Mutating a minibinder against dTor_3x33L

The target is dTor_3x33L, a synthetic construct.

Target sequence: GSSMGKSPTEVLLELIAEASGTTREEVKEKFLKELRKGKSPTEVLLELIAEASGTTKEEVKEKFLKELSFGKSPTEVLLELIAEASGTTKEEVKKKFWKELSL

Starting binder sequence: SEEERIIDRVAEELLKRFKTPEELRRHFRAIMERRVREAEEALRRARGGSEADRAEAEVKFADVRLDARVFKRLFEAFVRKLRERAA

Predicted structure:
């Protein structure tokens, strides 16, 4: 079969669900709800990460922009923020992300 | 707006490290060039490779596009704040 692989955004949402201890369905539903409000996908991902980590949206967004400005890629920063929220290592979260994208 | 305030705070941090718009532009250009090279390499692998290679290339190009949008906004805020200091 030619089943579609998971999108990068879908994998990030699953990692966020794991970090927050909620279901994949619940996180995906919230993501779509926020997109309908006109927020960008990246903005919503950062807000979900803030919820998972118990920090403010503003603090997470600021750290994201700061890290980008110093040369880390958006995906790298998102994965590091997820690792912080889940209490696992950056290396482990990055490995899982790229593995899930490879199918 | 909240987004504008966050951009402004990060631009303030950039003012501590870069003294001129040219210095910041050069810094952002260097980042963008490296990221594009990485994305192009991933694309070359995708042409001869698996679906996983194609997914990687998509992620890297999406990152390049987001970097461009963010750097434009941060640069504009940096320039505005620098002009405010010179008033």

Nothing here is measured: all structures and outcomes are computed predictions.

1. The binder is changed by I6F, and a large impairment of binding is predicted. Ile6, in helix 1, rests against target Glu58, Lys61 and Glu62. With phenylalanine, no reliable bound arrangement emerges, perhaps because the rigid ring cannot fit where the smaller branched chain does. The starting binder remains the parent sequence, the best so far and the basis for the next candidate.

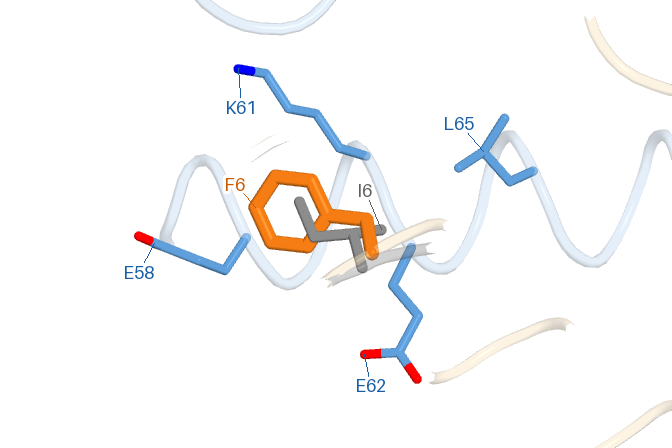
I6F near target Glu58, Lys61, Glu62 and Leu65, with the old side chain gray, the new one orange and target residues blue. Only one of the repeated predictions is pictured each time, with dashes for its possible hydrogen bonds; only those that persist from model to model count as bonds in the text.

2. The modelled interface of D67T is likely better than that of the parent sequence. In helix 3, Asp67 packs against target Pro74, whereas threonine only grazes it, and binder Phe71 gains contact with target Ser69. Removing a charge from beside a nonpolar ring may be the benefit. D67T is carried forward.

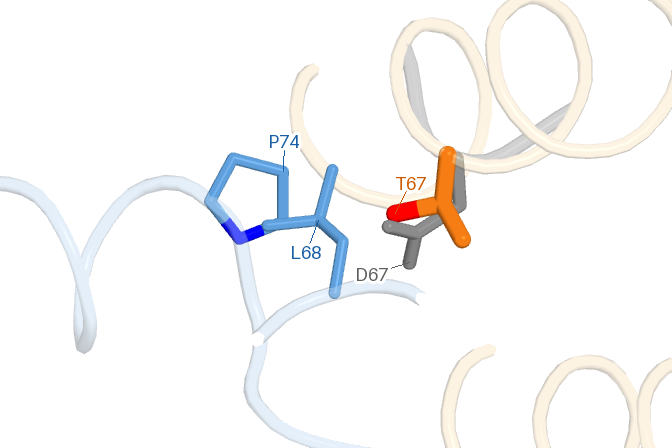
D67T with target Leu68 and Pro74.

3. The pair A52G and F71L, compared with the parent sequence, is predicted to enhance affinity. Both shrink helix 3 side chains and loosen contacts, position 52 with target Ser102 and position 71 with target Leu68 and Ser69. Binder Asp63 also loses some packing. Less bulk may let the helix settle more comfortably, though this candidate cannot separate the two effects. Both mutations are kept.

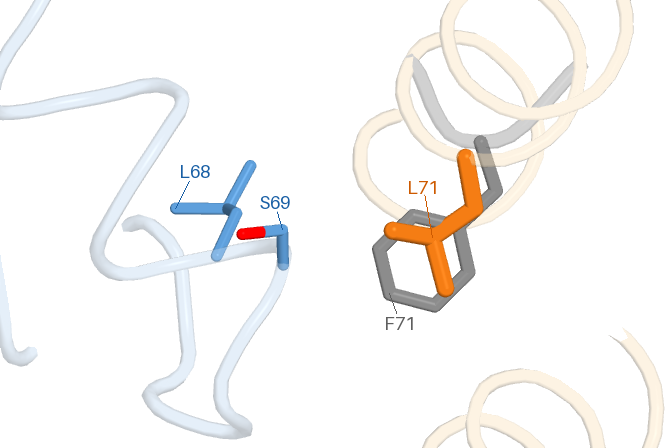
F71L with target Leu68 and Ser69.

4. Introducing E56L in helix 3 brings a steep predicted loss of binding. Leucine lies against target Trp98 as glutamate does, but binder Val59 loses its contact with that ring. The branched side chain may disturb its neighbor's packing, so pairing a hydrophobic residue with tryptophan is no guarantee of improvement. The mutation is discarded.

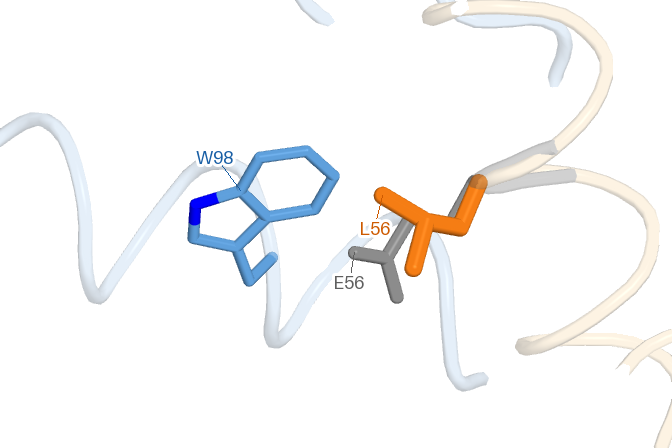
E56L with target Trp98.

5. With H27L, the predicted interface is likely worse than that of the parent sequence. His27, in helix 2, forms a hydrogen bond to the backbone of target Ser69. A leucine side chain cannot make this bond and hardly reaches the serine, which probably explains the decline. His27 stays.

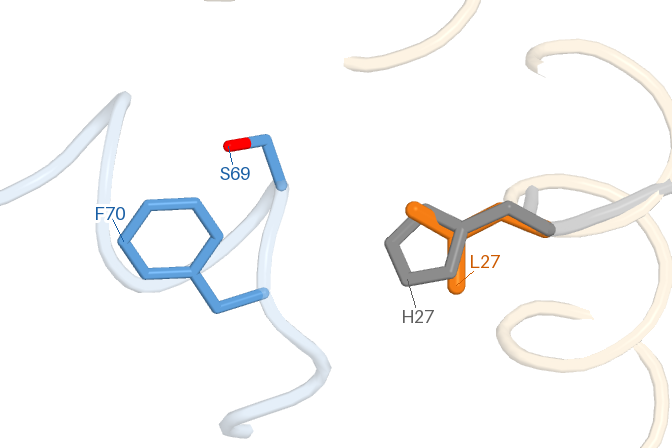
H27L with target Ser69 and Phe70.

6. Together, E2L and V10T are predicted to reduce affinity greatly. In helix 1, Glu2 gives up a salt bridge to target Lys61, and its replacement packs against target Glu58 instead. Thr10 keeps valine's contacts with target Leu65 and Lys66 but brings a hydroxyl to a largely nonpolar spot. Either change could be responsible, and neither is kept.

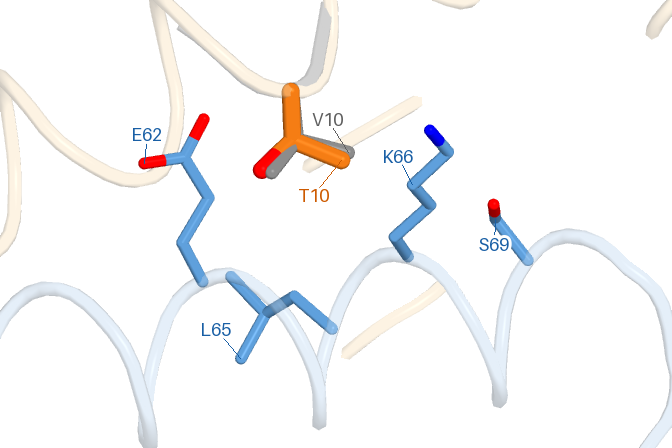
V10T with target Glu62, Leu65, Lys66 and Ser69.

7. The binder is changed by T67D and L71F, and weaker binding is predicted. These reversions restore closer packing of Asp67 on target Pro74 and of Phe71 on target Leu68, while binder Asp63 regains packing on target Thr75. More contact evidently need not mean a better fit. Thr67 and Leu71 remain.

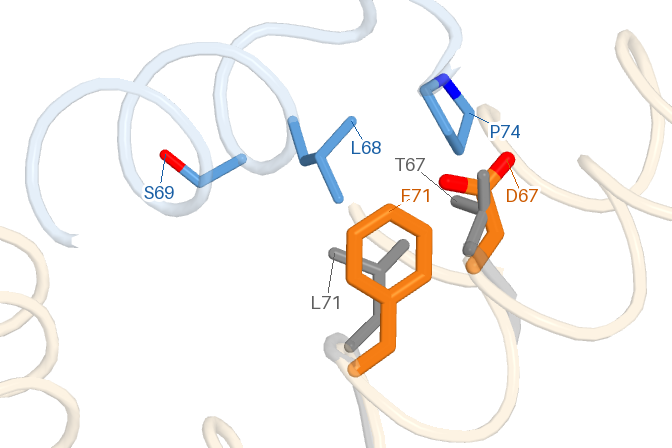
T67D and L71F with target Leu68, Ser69 and Pro74.

8. The modelled interface of D63L is likely far worse than that of the parent sequence. Asp63, in helix 3, touches target Pro74 and hydrogen-bonds to both the backbone and side chain of target Thr75. Leucine can form neither bond, and the complex can no longer be modelled with confidence, suggesting that these bonds anchor the binder. Asp63 is retained.

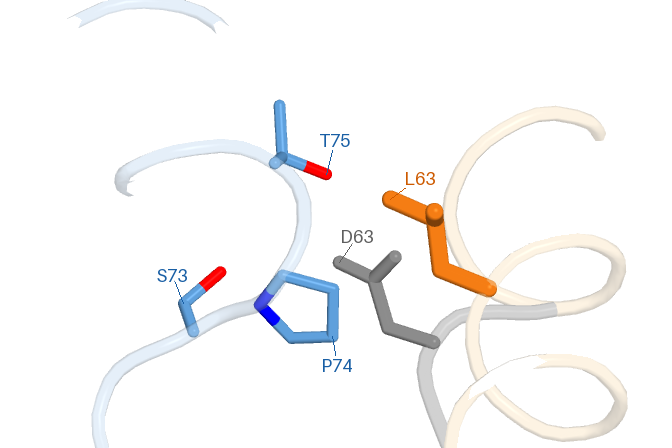
D63L with target Ser73, Pro74 and Thr75.

9. E3S, compared with the parent sequence, is predicted to enhance affinity. Neither glutamate nor serine at this position near the start of helix 1 makes lasting contact with the target, so the contacts do not explain the gain. E3S joins the parent sequence.

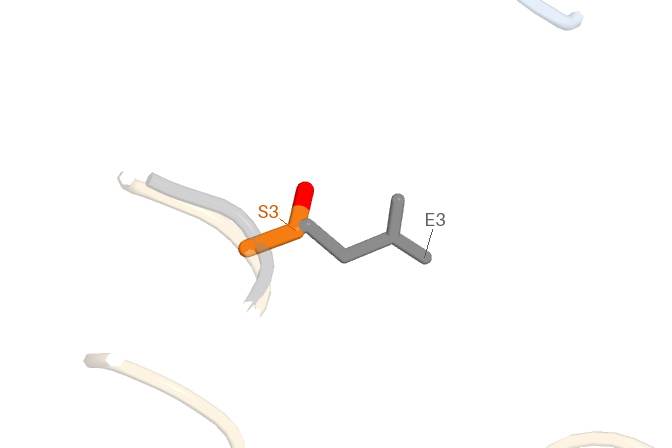
E3S, with no target residue close enough to be drawn.

10. Combining R5T and A55K has essentially no net effect on predicted binding. Helix 1 loses the salt bridge from Arg5 to target Glu58. In helix 3, Lys55 keeps alanine's contact with target Leu101 and adds a hydrogen bond to the backbone of target Lys6. The effects may cancel, or both may be small. The parent sequence is unchanged.

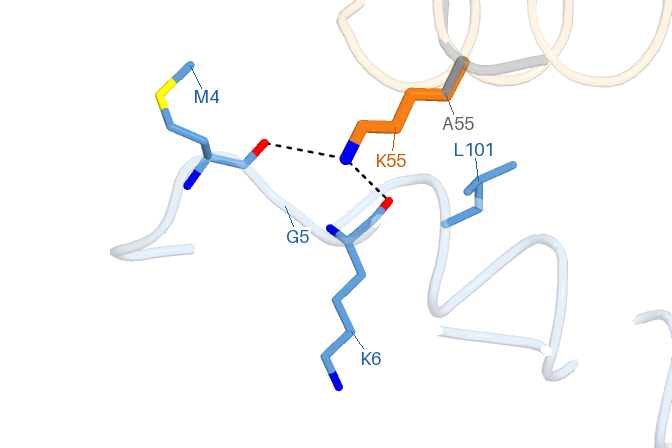
A55K with target Met4, Gly5, Lys6 and Leu101.

11. With D63H, the predicted interface is likely worse than that of the parent sequence. Histidine preserves both hydrogen bonds to target Thr75 and packs against target Ser73, Pro74 and Thr75. Despite small gains elsewhere, however, binder Val59 loses contact with target Thr75 and Trp98. The bonds alone seem insufficient when a bulkier, probably uncharged group supplies them. D63H is dropped.

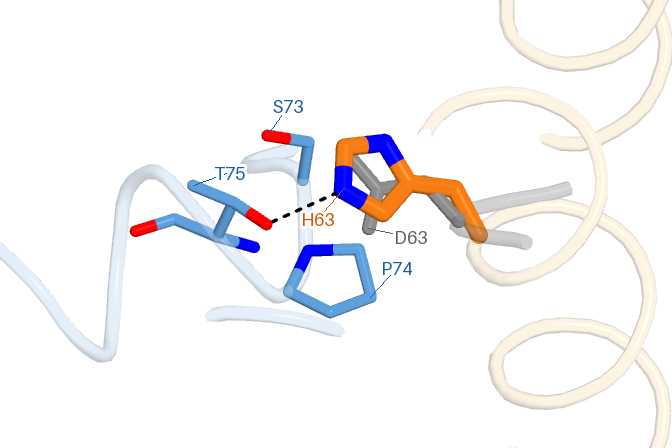
D63H with target Ser73, Pro74 and Thr75.

12. L14F is predicted to reduce affinity sharply relative to the parent sequence. Leu14, in helix 1, only brushes target Ser69 and Phe70, while phenylalanine presses against both. Binder Val10 and Ile31 gain contacts, but binder Arg9 loses its packing on target Glu62. The ring may push the helix out of its preferred position. Leu14 stays.

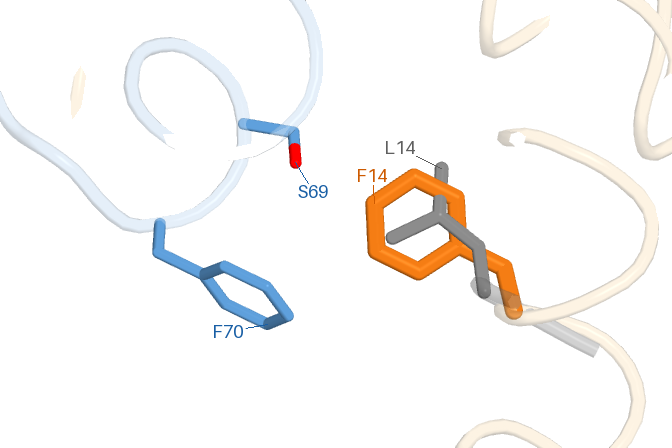
L14F with target Ser69 and Phe70.

13. The binder is changed by D63E, and predicted binding stays about the same. Glutamate keeps the negative charge, the contact with target Pro74 and both bonds to target Thr75, and adds a hydrogen bond to target Ser73. That extra bond may be offset by the cost of ordering a longer side chain. The parent sequence keeps Asp63.

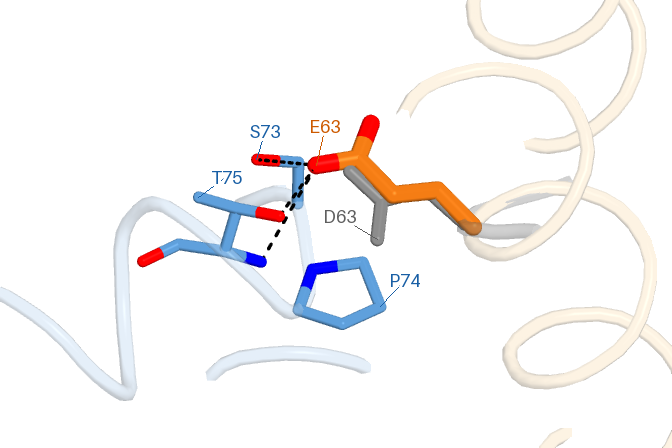
D63E with target Ser73, Pro74 and Thr75.

14. The modelled interface with V36I and A55G is likely better than that of the parent sequence. Position 36, in helix 2, has no persistent target contact with either residue. Gly55 largely withdraws from target Leu101, and binder Glu58 gains contact with target Pro8. Helix 3 may sit differently, but neither mutation can be credited alone. Both are carried forward.

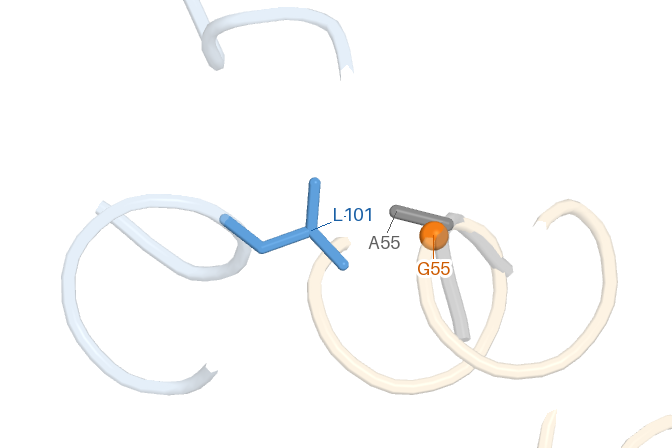
A55G with target Leu101.

15. D63E, compared with the updated parent sequence, is predicted to reduce affinity. Glutamate again bonds to target Ser73 and Thr75, and binder Glu51 now touches target Met4. These contacts do not explain the decline, but a mutation that is neutral in one background can evidently be unfavorable in another. Asp63 remains.

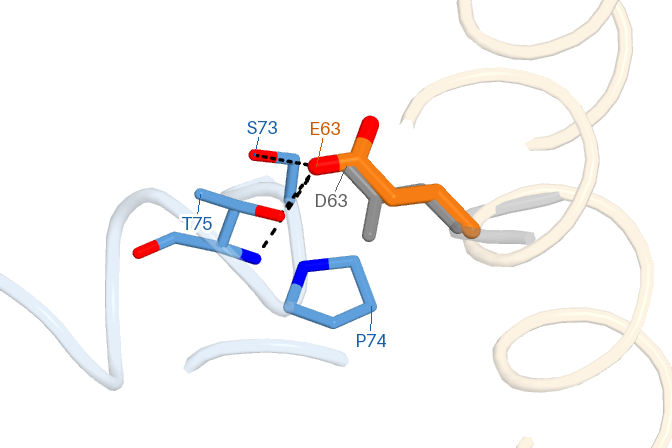
D63E in the updated parent sequence, with target Ser73, Pro74 and Thr75.

16. Introducing R17Y and D63L together causes a large predicted impairment of binding. Tyr17, in helix 1, lies against target Phe70 as arginine does. Leu63 keeps contact with target Pro74 but forfeits the bonds to target Thr75. Although new contacts appear elsewhere, binder Glu56, Glu58 and Val59 each lose one. Candidate 8 suggests that D63L could account for the loss, leaving the effect of R17Y unknown. Neither is kept.

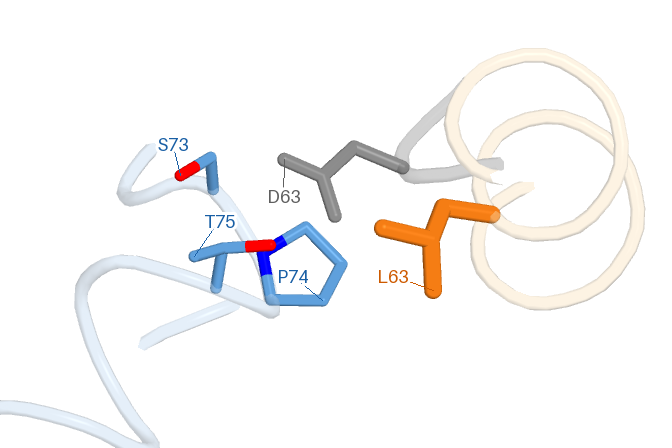
D63L with target Ser73, Pro74 and Thr75.

17. With E56S and E58D, the predicted interface is likely about equal to that of the parent sequence. In helix 3, Ser56 still touches target Trp98, while the shorter Asp58 loses target Pro8 and binder Leu66 loses target Phe64. Position 56 thus appears to tolerate a small polar residue better than leucine, at least in this pairing. The parent sequence stands.

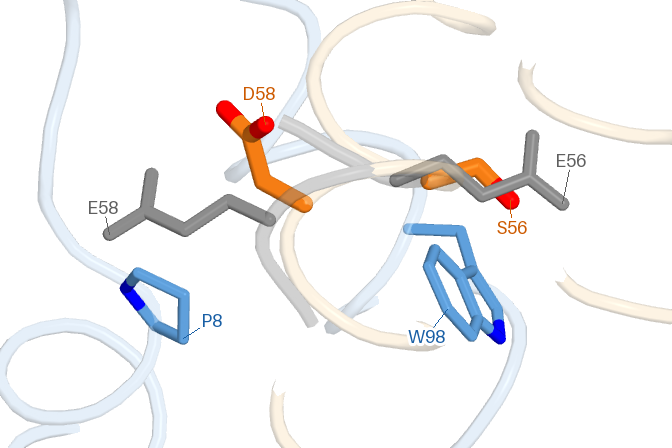
E56S and E58D with target Pro8 and Trp98.

18. G52A, compared with the parent sequence, is predicted to reduce affinity. The restored methyl group packs against target Ser102, which glycine scarcely touches, and the distant salt bridge between binder Glu2 and target Lys61 disappears. Even this small addition may shift the whole binder. The single reversion supports a benefit from Gly52, which is retained.

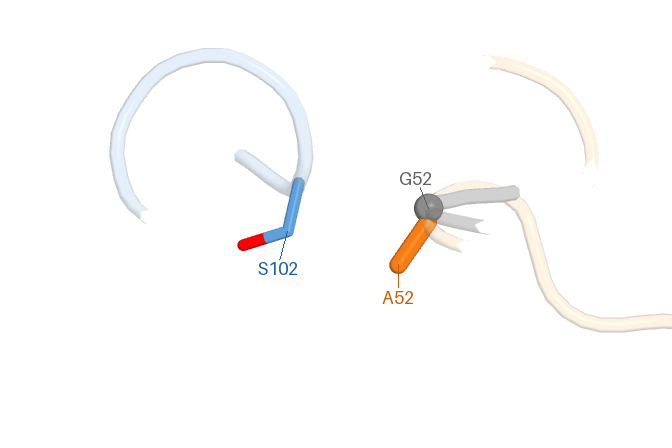
G52A with target Ser102.

The best design is candidate 14, which carries E3S, V36I, A52G, A55G, D67T and F71L. Its interface is modelled with confidence, and it is predicted to bind far better than the starting binder.

Final binder sequence: SESERIIDRVAEELLKRFKTPEELRRHFRAIMERRIREAEEALRRARGGSEGDRGEAEVKFADVRLTARVLKRLFEAFVRKLRERAA

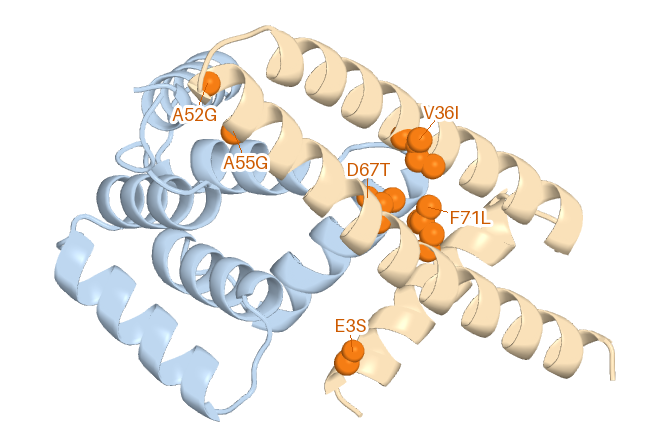
The final complex, with the target pale blue, the binder pale orange and side chains that differ from the start as orange spheres.

Against this target, the predictions favor a short, acidic hydrogen-bond acceptor at binder position 63, where aspartate engages target Thr75, and a hydrogen-bonding residue at position 27, where histidine meets the backbone of target Ser69. Binder Arg35 also bonds to the backbone of target Gly71, while binder Glu2 and Arg9 pair with target Lys61 and Glu62, though none of these three is tested alone. The modelled packing relies on aliphatic side chains: binder Ile6, Val10 and Leu14 follow the target helix from Glu58 to Phe70, and binder Val59, Leu66 and Val70 cover target Trp98, Pro74 and Leu68, respectively.

Elsewhere on binder helix 3, the predictions favor glycine at 52, a polar residue at 56 and neutral threonine at 67, with Gly55 and Leu71 supported only in combination with other mutations. Serine is favored at binder position 3 for reasons the contacts do not reveal. The predictions argue against phenylalanine at binder positions 6 and 14, leucine at 27, 56 and 63, histidine at 63, and enlarging a side chain simply to add contact.